The starting design is an antibody Fv that sits against a largely helical patch of a DNA-binding protein from Betaproteobacteria, chiefly through its light chain.

Target: MKKNSATPASPRRVPLRDLAWFRANGVAISAWCRQEGLSYHVVRELLYGRNKGVRGESHRAAIALGIKPDPKTLYEEGGK

Starting design: VH: EVQLVESGGGLIQPGGSLRLSCAASGLTVSDSYMSWVRQAPGKGLEWVSVLFSDGSTGYAGSVKGRFTISRDNSKNTLYLQMNSLRAEDTAVYYCARSVSYPNGGVWGQGTTVTVSS VL: DIQMTQSPSSLSASVGDRVTITCRASQSIIDLLNWYQQKPGKAPKLLIYAADILQSGVPSRFSGSGSGTDFTLTISSLQPEDFATYYCQQDPIDDASTFGPGTKVDIK

Co-folded model of the target and the binder:
Amino acid sequence: MKKNSATPASPRRVPLRDLAWFRANGVAISAWCRQEGLSYHVVRELLYGRNKGVRGESHRAAIALGIKPDPKTLYEEGGK
Amino acid sequence: EVQLVESGGGLIQPGGSLRLSCAASGLTVSDSYMSWVRQAPGKGLEWVSVLFSDGSTGYAGSVKGRFTISRDNSKNTLYLQMNSLRAEDTAVYYCARSVSYPNGGVWGQGTTVTVSS
Amino acid sequence: DIQMTQSPSSLSASVGDRVTITCRASQSIIDLLNWYQQKPGKAPKLLIYAADILQSGVPSRFSGSGSGTDFTLTISSLQPEDFATYYCQQDPIDDASTFGPGTKVDIK
């Protein structure tokens, strides 16, 4: 197991999906949440900076919005 | 099971002060944002203020600098401190909970504030 | 601040009619729009949030649509208990909010 002992590469981040992105692309937040399997209230709290994305559903939503990197990509990137 | 109960309304002269309370049961006031909304006699709804779980606030321009929203978590109660009251502040004042949370979208019954000489 | 308008300001309709109420925001609010019903002497009741999500316990004859600046509340078959005033609201999640002026629905 080489968790956190390998030379770290930065985890990848999906493109940021902030309020400007939703507005520019004409994407309804509720519709995007249904498509992504995420809770509407969690996602909107993150978009408006009311939630840090620390636990569970908030954490997954933050990754999907590109607010934080996906820790899985660290090992996929470094292991190859 | 979820209930919001406003109190503290009354008759006050212009320039006076009042503090409104909104006692909550079946929900925790700090879990999501809470709002004050008012309605003048025969008029529509007017948003007054919001308090977020992190303590940040927002105010309508007509009340900014005169009204202060706050909460006491140990009493599970939301407050609206209203200073420098004017006749146009006469209204029923409602407290309301964020729409998208569990047990969201709940309103109290309202408390009446009358500002008159 | 955003300005919110509603159309019509009032309407008369019969039980069983399809009723459509519109709300317009002066700039995009994405889908951060709530609909409320209010009867005289009562607090408002949430019907719809996020433009199209029906609140729990609200009859399925109510529906909402729209995104951006133009929004619609529809009552598919008006019932006697639906005669009320309806308000749209920009949700205060971004520390500011505005209600529309309301639409009164009366019995014909």

Numbering runs sequentially along each chain; binder residues are marked heavy or light, and unmarked residues are the target's. All structures and effects come from computation, not experiment.

Light I30 lies against F22, R23 and I29, while light D31 hydrogen-bonds to the I29–S30 backbone and the S30 side chain. Light Y49, A50 and I53 gather around Y40, and light D52 and D91 form salt bridges with R34 and R44, respectively. The heavy chain reaches R44, E45 and R50.

## Round 1

With heavy Y33L and light D31L, predicted affinity is much lower, and the complex cannot be placed reliably. Heavy Y33 only grazes R44 in the incumbent, whereas light D31, in CDR-L1, accepts hydrogen bonds that leucine cannot. That loss is the likelier cause.

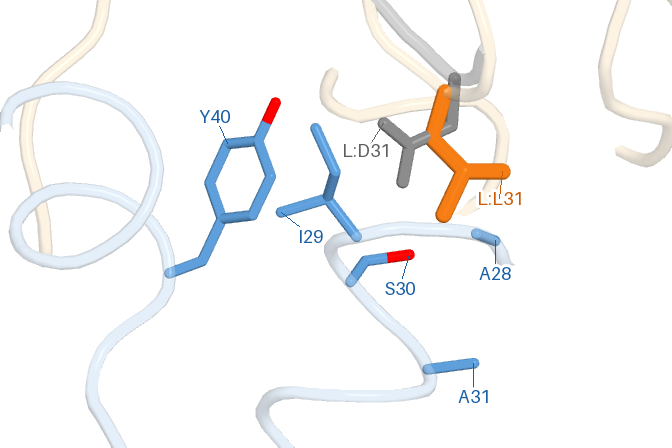
Light D31L, overlaid on the incumbent's pose near A28–A31 and Y40, with the old side chain gray, the new one orange and target residues blue. Only one of the repeated predictions is pictured each time, with dashes for its possible hydrogen bonds; the text follows the consensus of the predictions, so the two can differ.

## Round 2

Light Y49S and light D95E reduce predicted binding. The framework tyrosine rests against Y40, but the short serine loses that contact, probably leaving the ring less covered. In CDR-L3, light position 95 gives up only a marginal touch on R50.

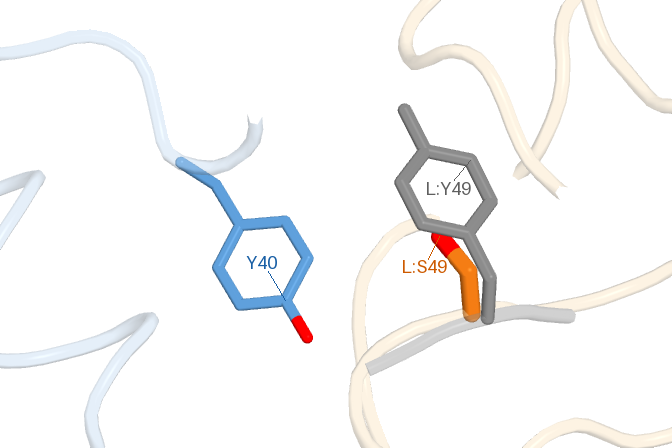
Light Y49S beside target Y40.

## Round 3

Heavy S53E with light D31F is far less likely to bind, by the model, and yields no dependable pose. Heavy S53, in CDR-H2, is peripheral, just brushing R50. Phenylalanine at light 31 is bulky and cannot reproduce the aspartate's hydrogen bonds, which again points to that position.

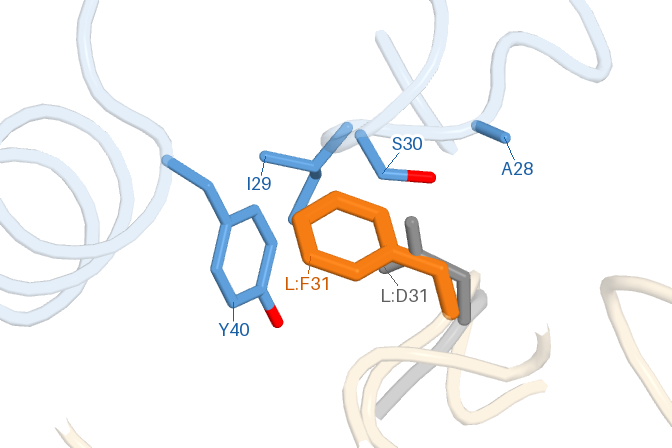
Light D31F, overlaid on the incumbent's pose near A28, I29, S30 and Y40.

## Round 4

Predicted binding is sharply reduced by heavy S53W and light A50L. The incumbent's light A50, in CDR-L2, fits against Y40, where leucine may be too large; tryptophan could also crowd the R50 edge. Without a trustworthy pose, neither explanation can be singled out.

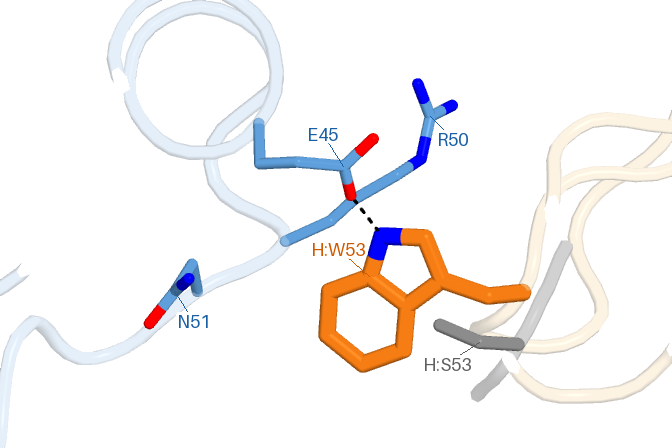
Heavy S53W near target E45, R50 and N51.

## Round 5

Combining heavy Y101L and light D31S gives much lower predicted affinity, with no settled placement. The pair removes the CDR-H3 ring that meets E45 as well as the light-chain carboxylate. Serine can hydrogen-bond, but is probably too short to reproduce the aspartate's network.

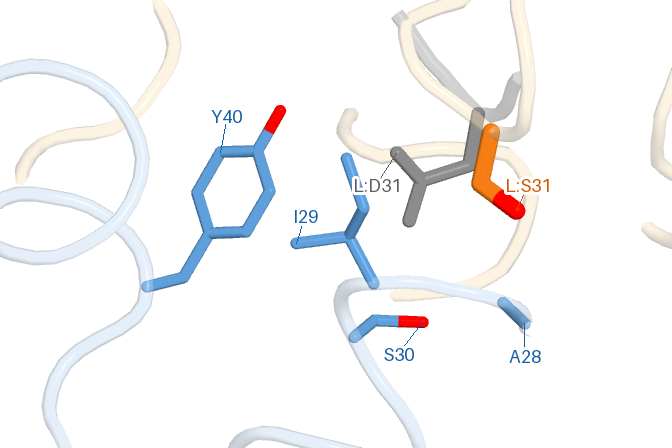
Light D31S near target A28, I29, S30 and Y40.

## Round 6

Heavy V29F and heavy S53T leave predicted binding essentially unchanged. Heavy position 29, in CDR-H1, stays clear of the target, and threonine skims R50 just as serine does. The starting design remains the incumbent.

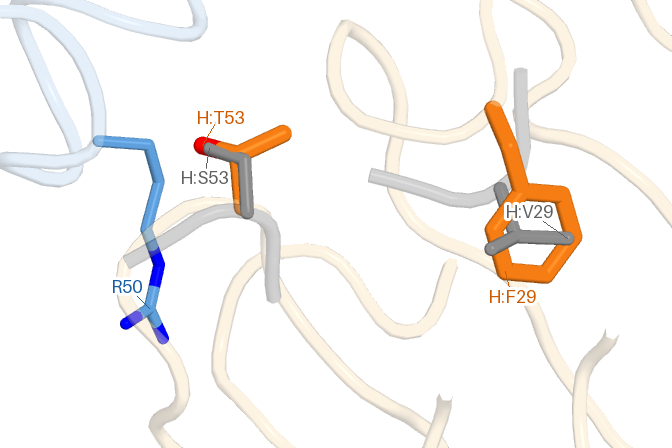
Heavy S53T and heavy V29F, with target R50.

## Round 7

Light I53M and light I93D improve predicted binding, and both enter the incumbent. Methionine preserves the CDR-L2 contacts with S30 and Y40. In CDR-L3, aspartate keeps the isoleucine's contacts with R44 and Y48, adds salt bridges to R44 and R50, and shifts a backbone hydrogen bond from R50 to Y48. Placing an acid between arginines plausibly drives the gain, although neither replacement is tested alone.

Nearby, light D91 trades its R44 salt bridge for a backbone hydrogen bond, and heavy F52 leaves R50. Heavy P102 now meets H41, and light I30 reaches L19.

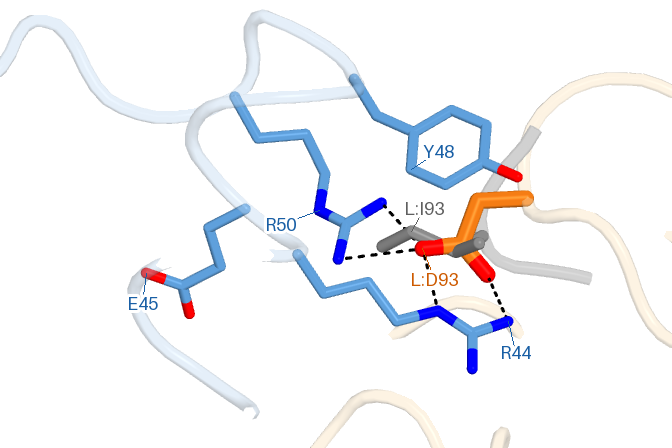
Light I93D among target R44, E45, Y48 and R50.

## Round 8

After heavy P102Y and light D94E, predicted affinity is far lower. Tyrosine retains little of the CDR-H3 proline's contact with H41. The longer glutamate leaves Y48 for a salt bridge with R23, while light I30 loses L19 and I29. The new charge pair apparently cannot repay the lost packing.

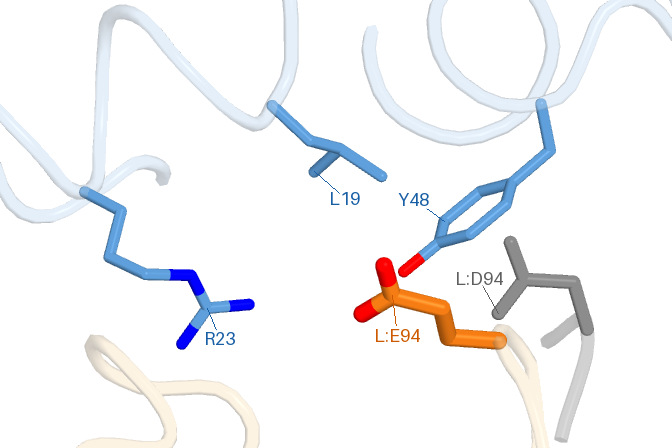
Light D94E with target L19, R23 and Y48.

## Round 9

Heavy S100W and heavy P102S make the design much less likely to bind, by the model, which finds no reliable arrangement. In the incumbent, heavy S100 hydrogen-bonds to R44 and makes a backbone hydrogen bond with H41. Tryptophan may not fit there, and losing proline may loosen CDR-H3.

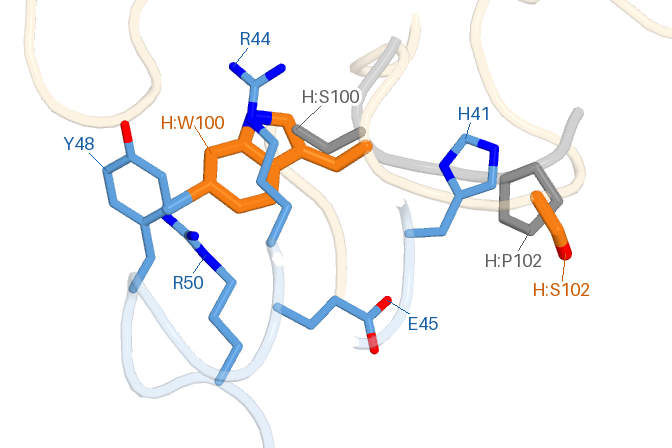
Heavy S100W and heavy P102S near target H41, R44, E45, Y48 and R50.

## Round 10

Light D31L and light D94N greatly reduce predicted binding and leave the pose unresolved. As in round 1, leucine cannot supply the hydrogen bonds to I29 and S30. Asparagine also removes a negative charge beside Y48, close to the target's arginines.

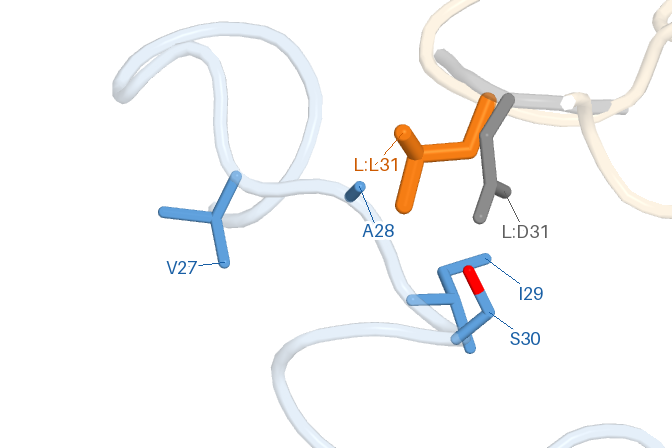
Light D31L, overlaid on the incumbent's pose near V27–S30.

## Round 11

Predicted affinity is lower with heavy Y101K and light Y49W. Lysine, like the tyrosine before it, makes only glancing contacts, with no salt bridge to E45. Tryptophan keeps Y40 and H41, but light M53 loses Y40, suggesting that the larger ring crowds its neighbor.

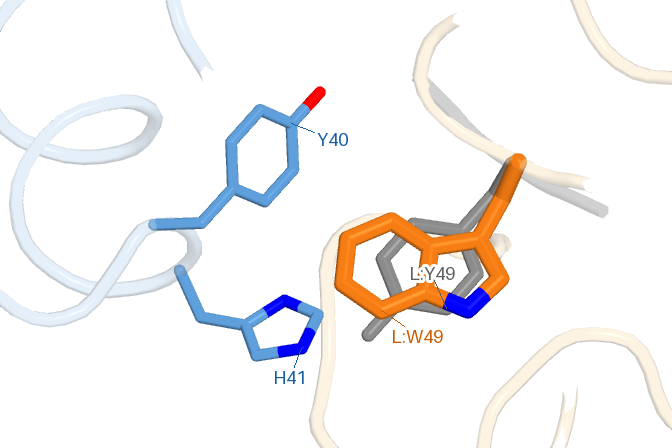
Light Y49W beside target Y40 and H41.

## Round 12

Heavy Y101E together with light A50G reduces predicted binding severely. Glutamate brings a negative charge close to E45, and glycine removes the methyl group that meets Y40. Repulsion and poorer packing could both contribute; light I30 also loses L19, and light D94 loses Y48.

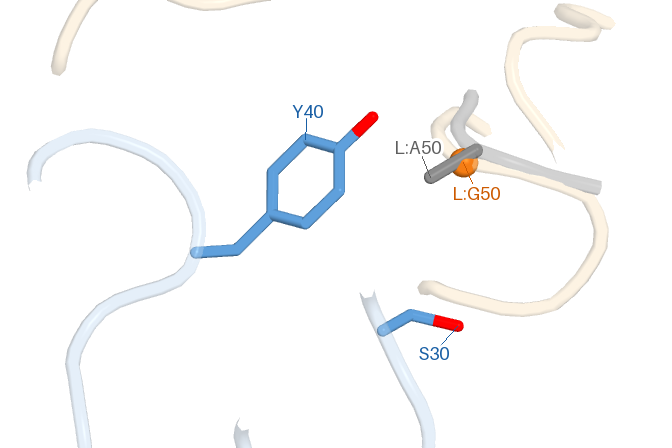
Light A50G near target S30 and Y40.

## Round 13

With light Y49I and light P92I, predicted affinity is higher, and this pair is carried forward. Isoleucine at light 49 gives up H41 but keeps Y40, perhaps offering the cover serine lacks without tryptophan's bulk. Light position 92, previously in faint contact with R44 and Y48, makes a backbone hydrogen bond with Y48; unlike proline, isoleucine has an amide hydrogen to donate.

Heavy Y33 also engages E45, while light D93 loses its Y48 contacts and R44 salt bridge. The credit cannot be divided between the replacements.

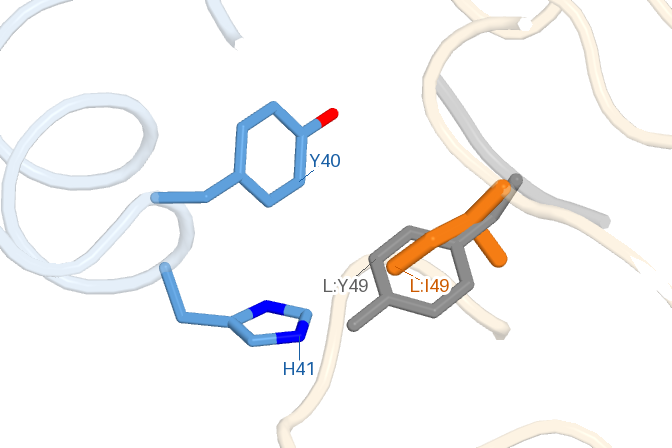
Light Y49I beside target Y40 and H41.

## Round 14

The design carrying light D31G and light I92V is less likely to bind, by the model. Valine preserves the backbone bond to Y48, whereas glycine loses the hydrogen bonds to I29 and S30 and scarcely reaches A28. Light S28 also slips off R23. The missing aspartate is the more probable cause.

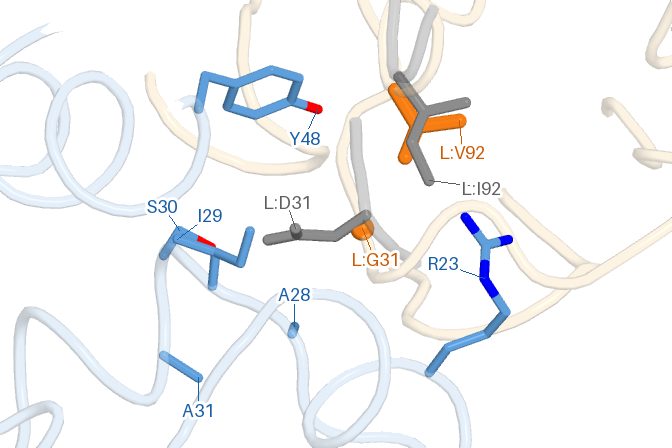
Light D31G and light I92V, with target R23, A28–A31 and Y48.

## Round 15

Predicted binding is about the same with heavy Y101F and light I92L, so the incumbent stands. Phenylalanine brushes H41 as tyrosine does, and leucine keeps the Y48 backbone bond. Light Q27 gains a hydrogen bond to R23 without evident benefit.

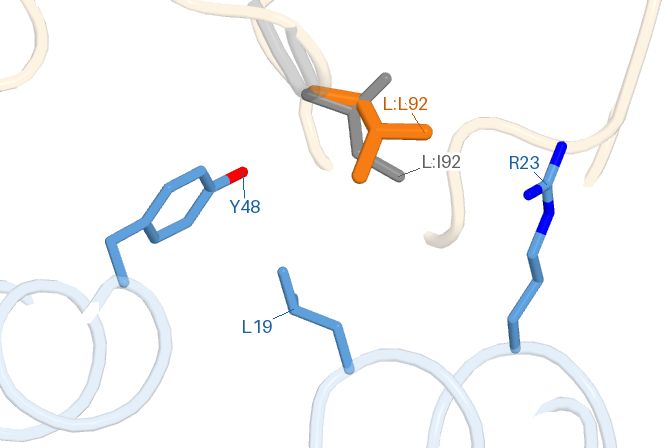
Light I92L with target L19, R23 and Y48.

## The final design

The best design comes from round 13 and carries light Y49I, I53M, P92I and I93D. Its predicted affinity is much higher than the starting design's, although the modelled interface is only moderately certain.

Final design: VH: EVQLVESGGGLIQPGGSLRLSCAASGLTVSDSYMSWVRQAPGKGLEWVSVLFSDGSTGYAGSVKGRFTISRDNSKNTLYLQMNSLRAEDTAVYYCARSVSYPNGGVWGQGTTVTVSS VL: DIQMTQSPSSLSASVGDRVTITCRASQSIIDLLNWYQQKPGKAPKLLIIAADMLQSGVPSRFSGSGSGTDFTLTISSLQPEDFATYYCQQDIDDDASTFGPGTKVDIK

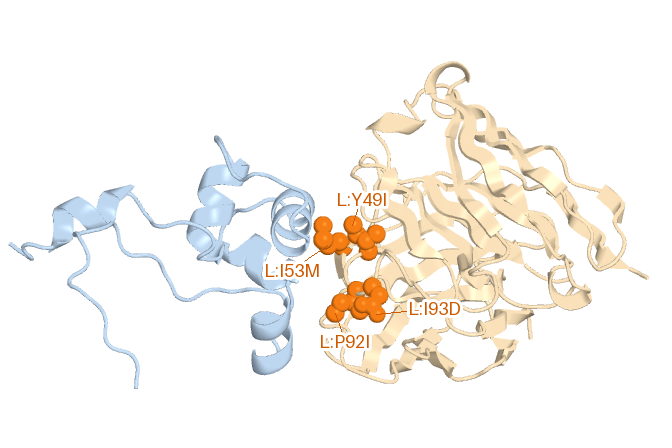
The final complex, with the target pale blue, the binder pale orange and side chains that differ from the start as orange spheres.

## What the target wants

The predictions favor aspartate at light 31, bonded to I29 and S30, beside a hydrophobic light 30 covering L19, F22, R23 and I29. Every variant lacking that aspartate fares worse, though each carries a second replacement. Around Y40, they favor alanine at light 50 and medium-sized nonpolar side chains at light 49 and 53.

Acids suit the arginines: light D52 pairs with R34, and light D91 with R44. Light D93 arrives with an improvement, but in the final model it is light D94 that bridges R44 and R50. Light 92 appears to need a backbone free to bond with Y48, with isoleucine and leucine serving similarly.

On the heavy chain, the predictions favor keeping Y33 against E45 and R50, a small polar S100 by R44, and P102 against H41. They argue against a charge at heavy 101, especially an acid near E45, against bulk at light 50 or heavy 100, and against trading established packing for a new salt bridge.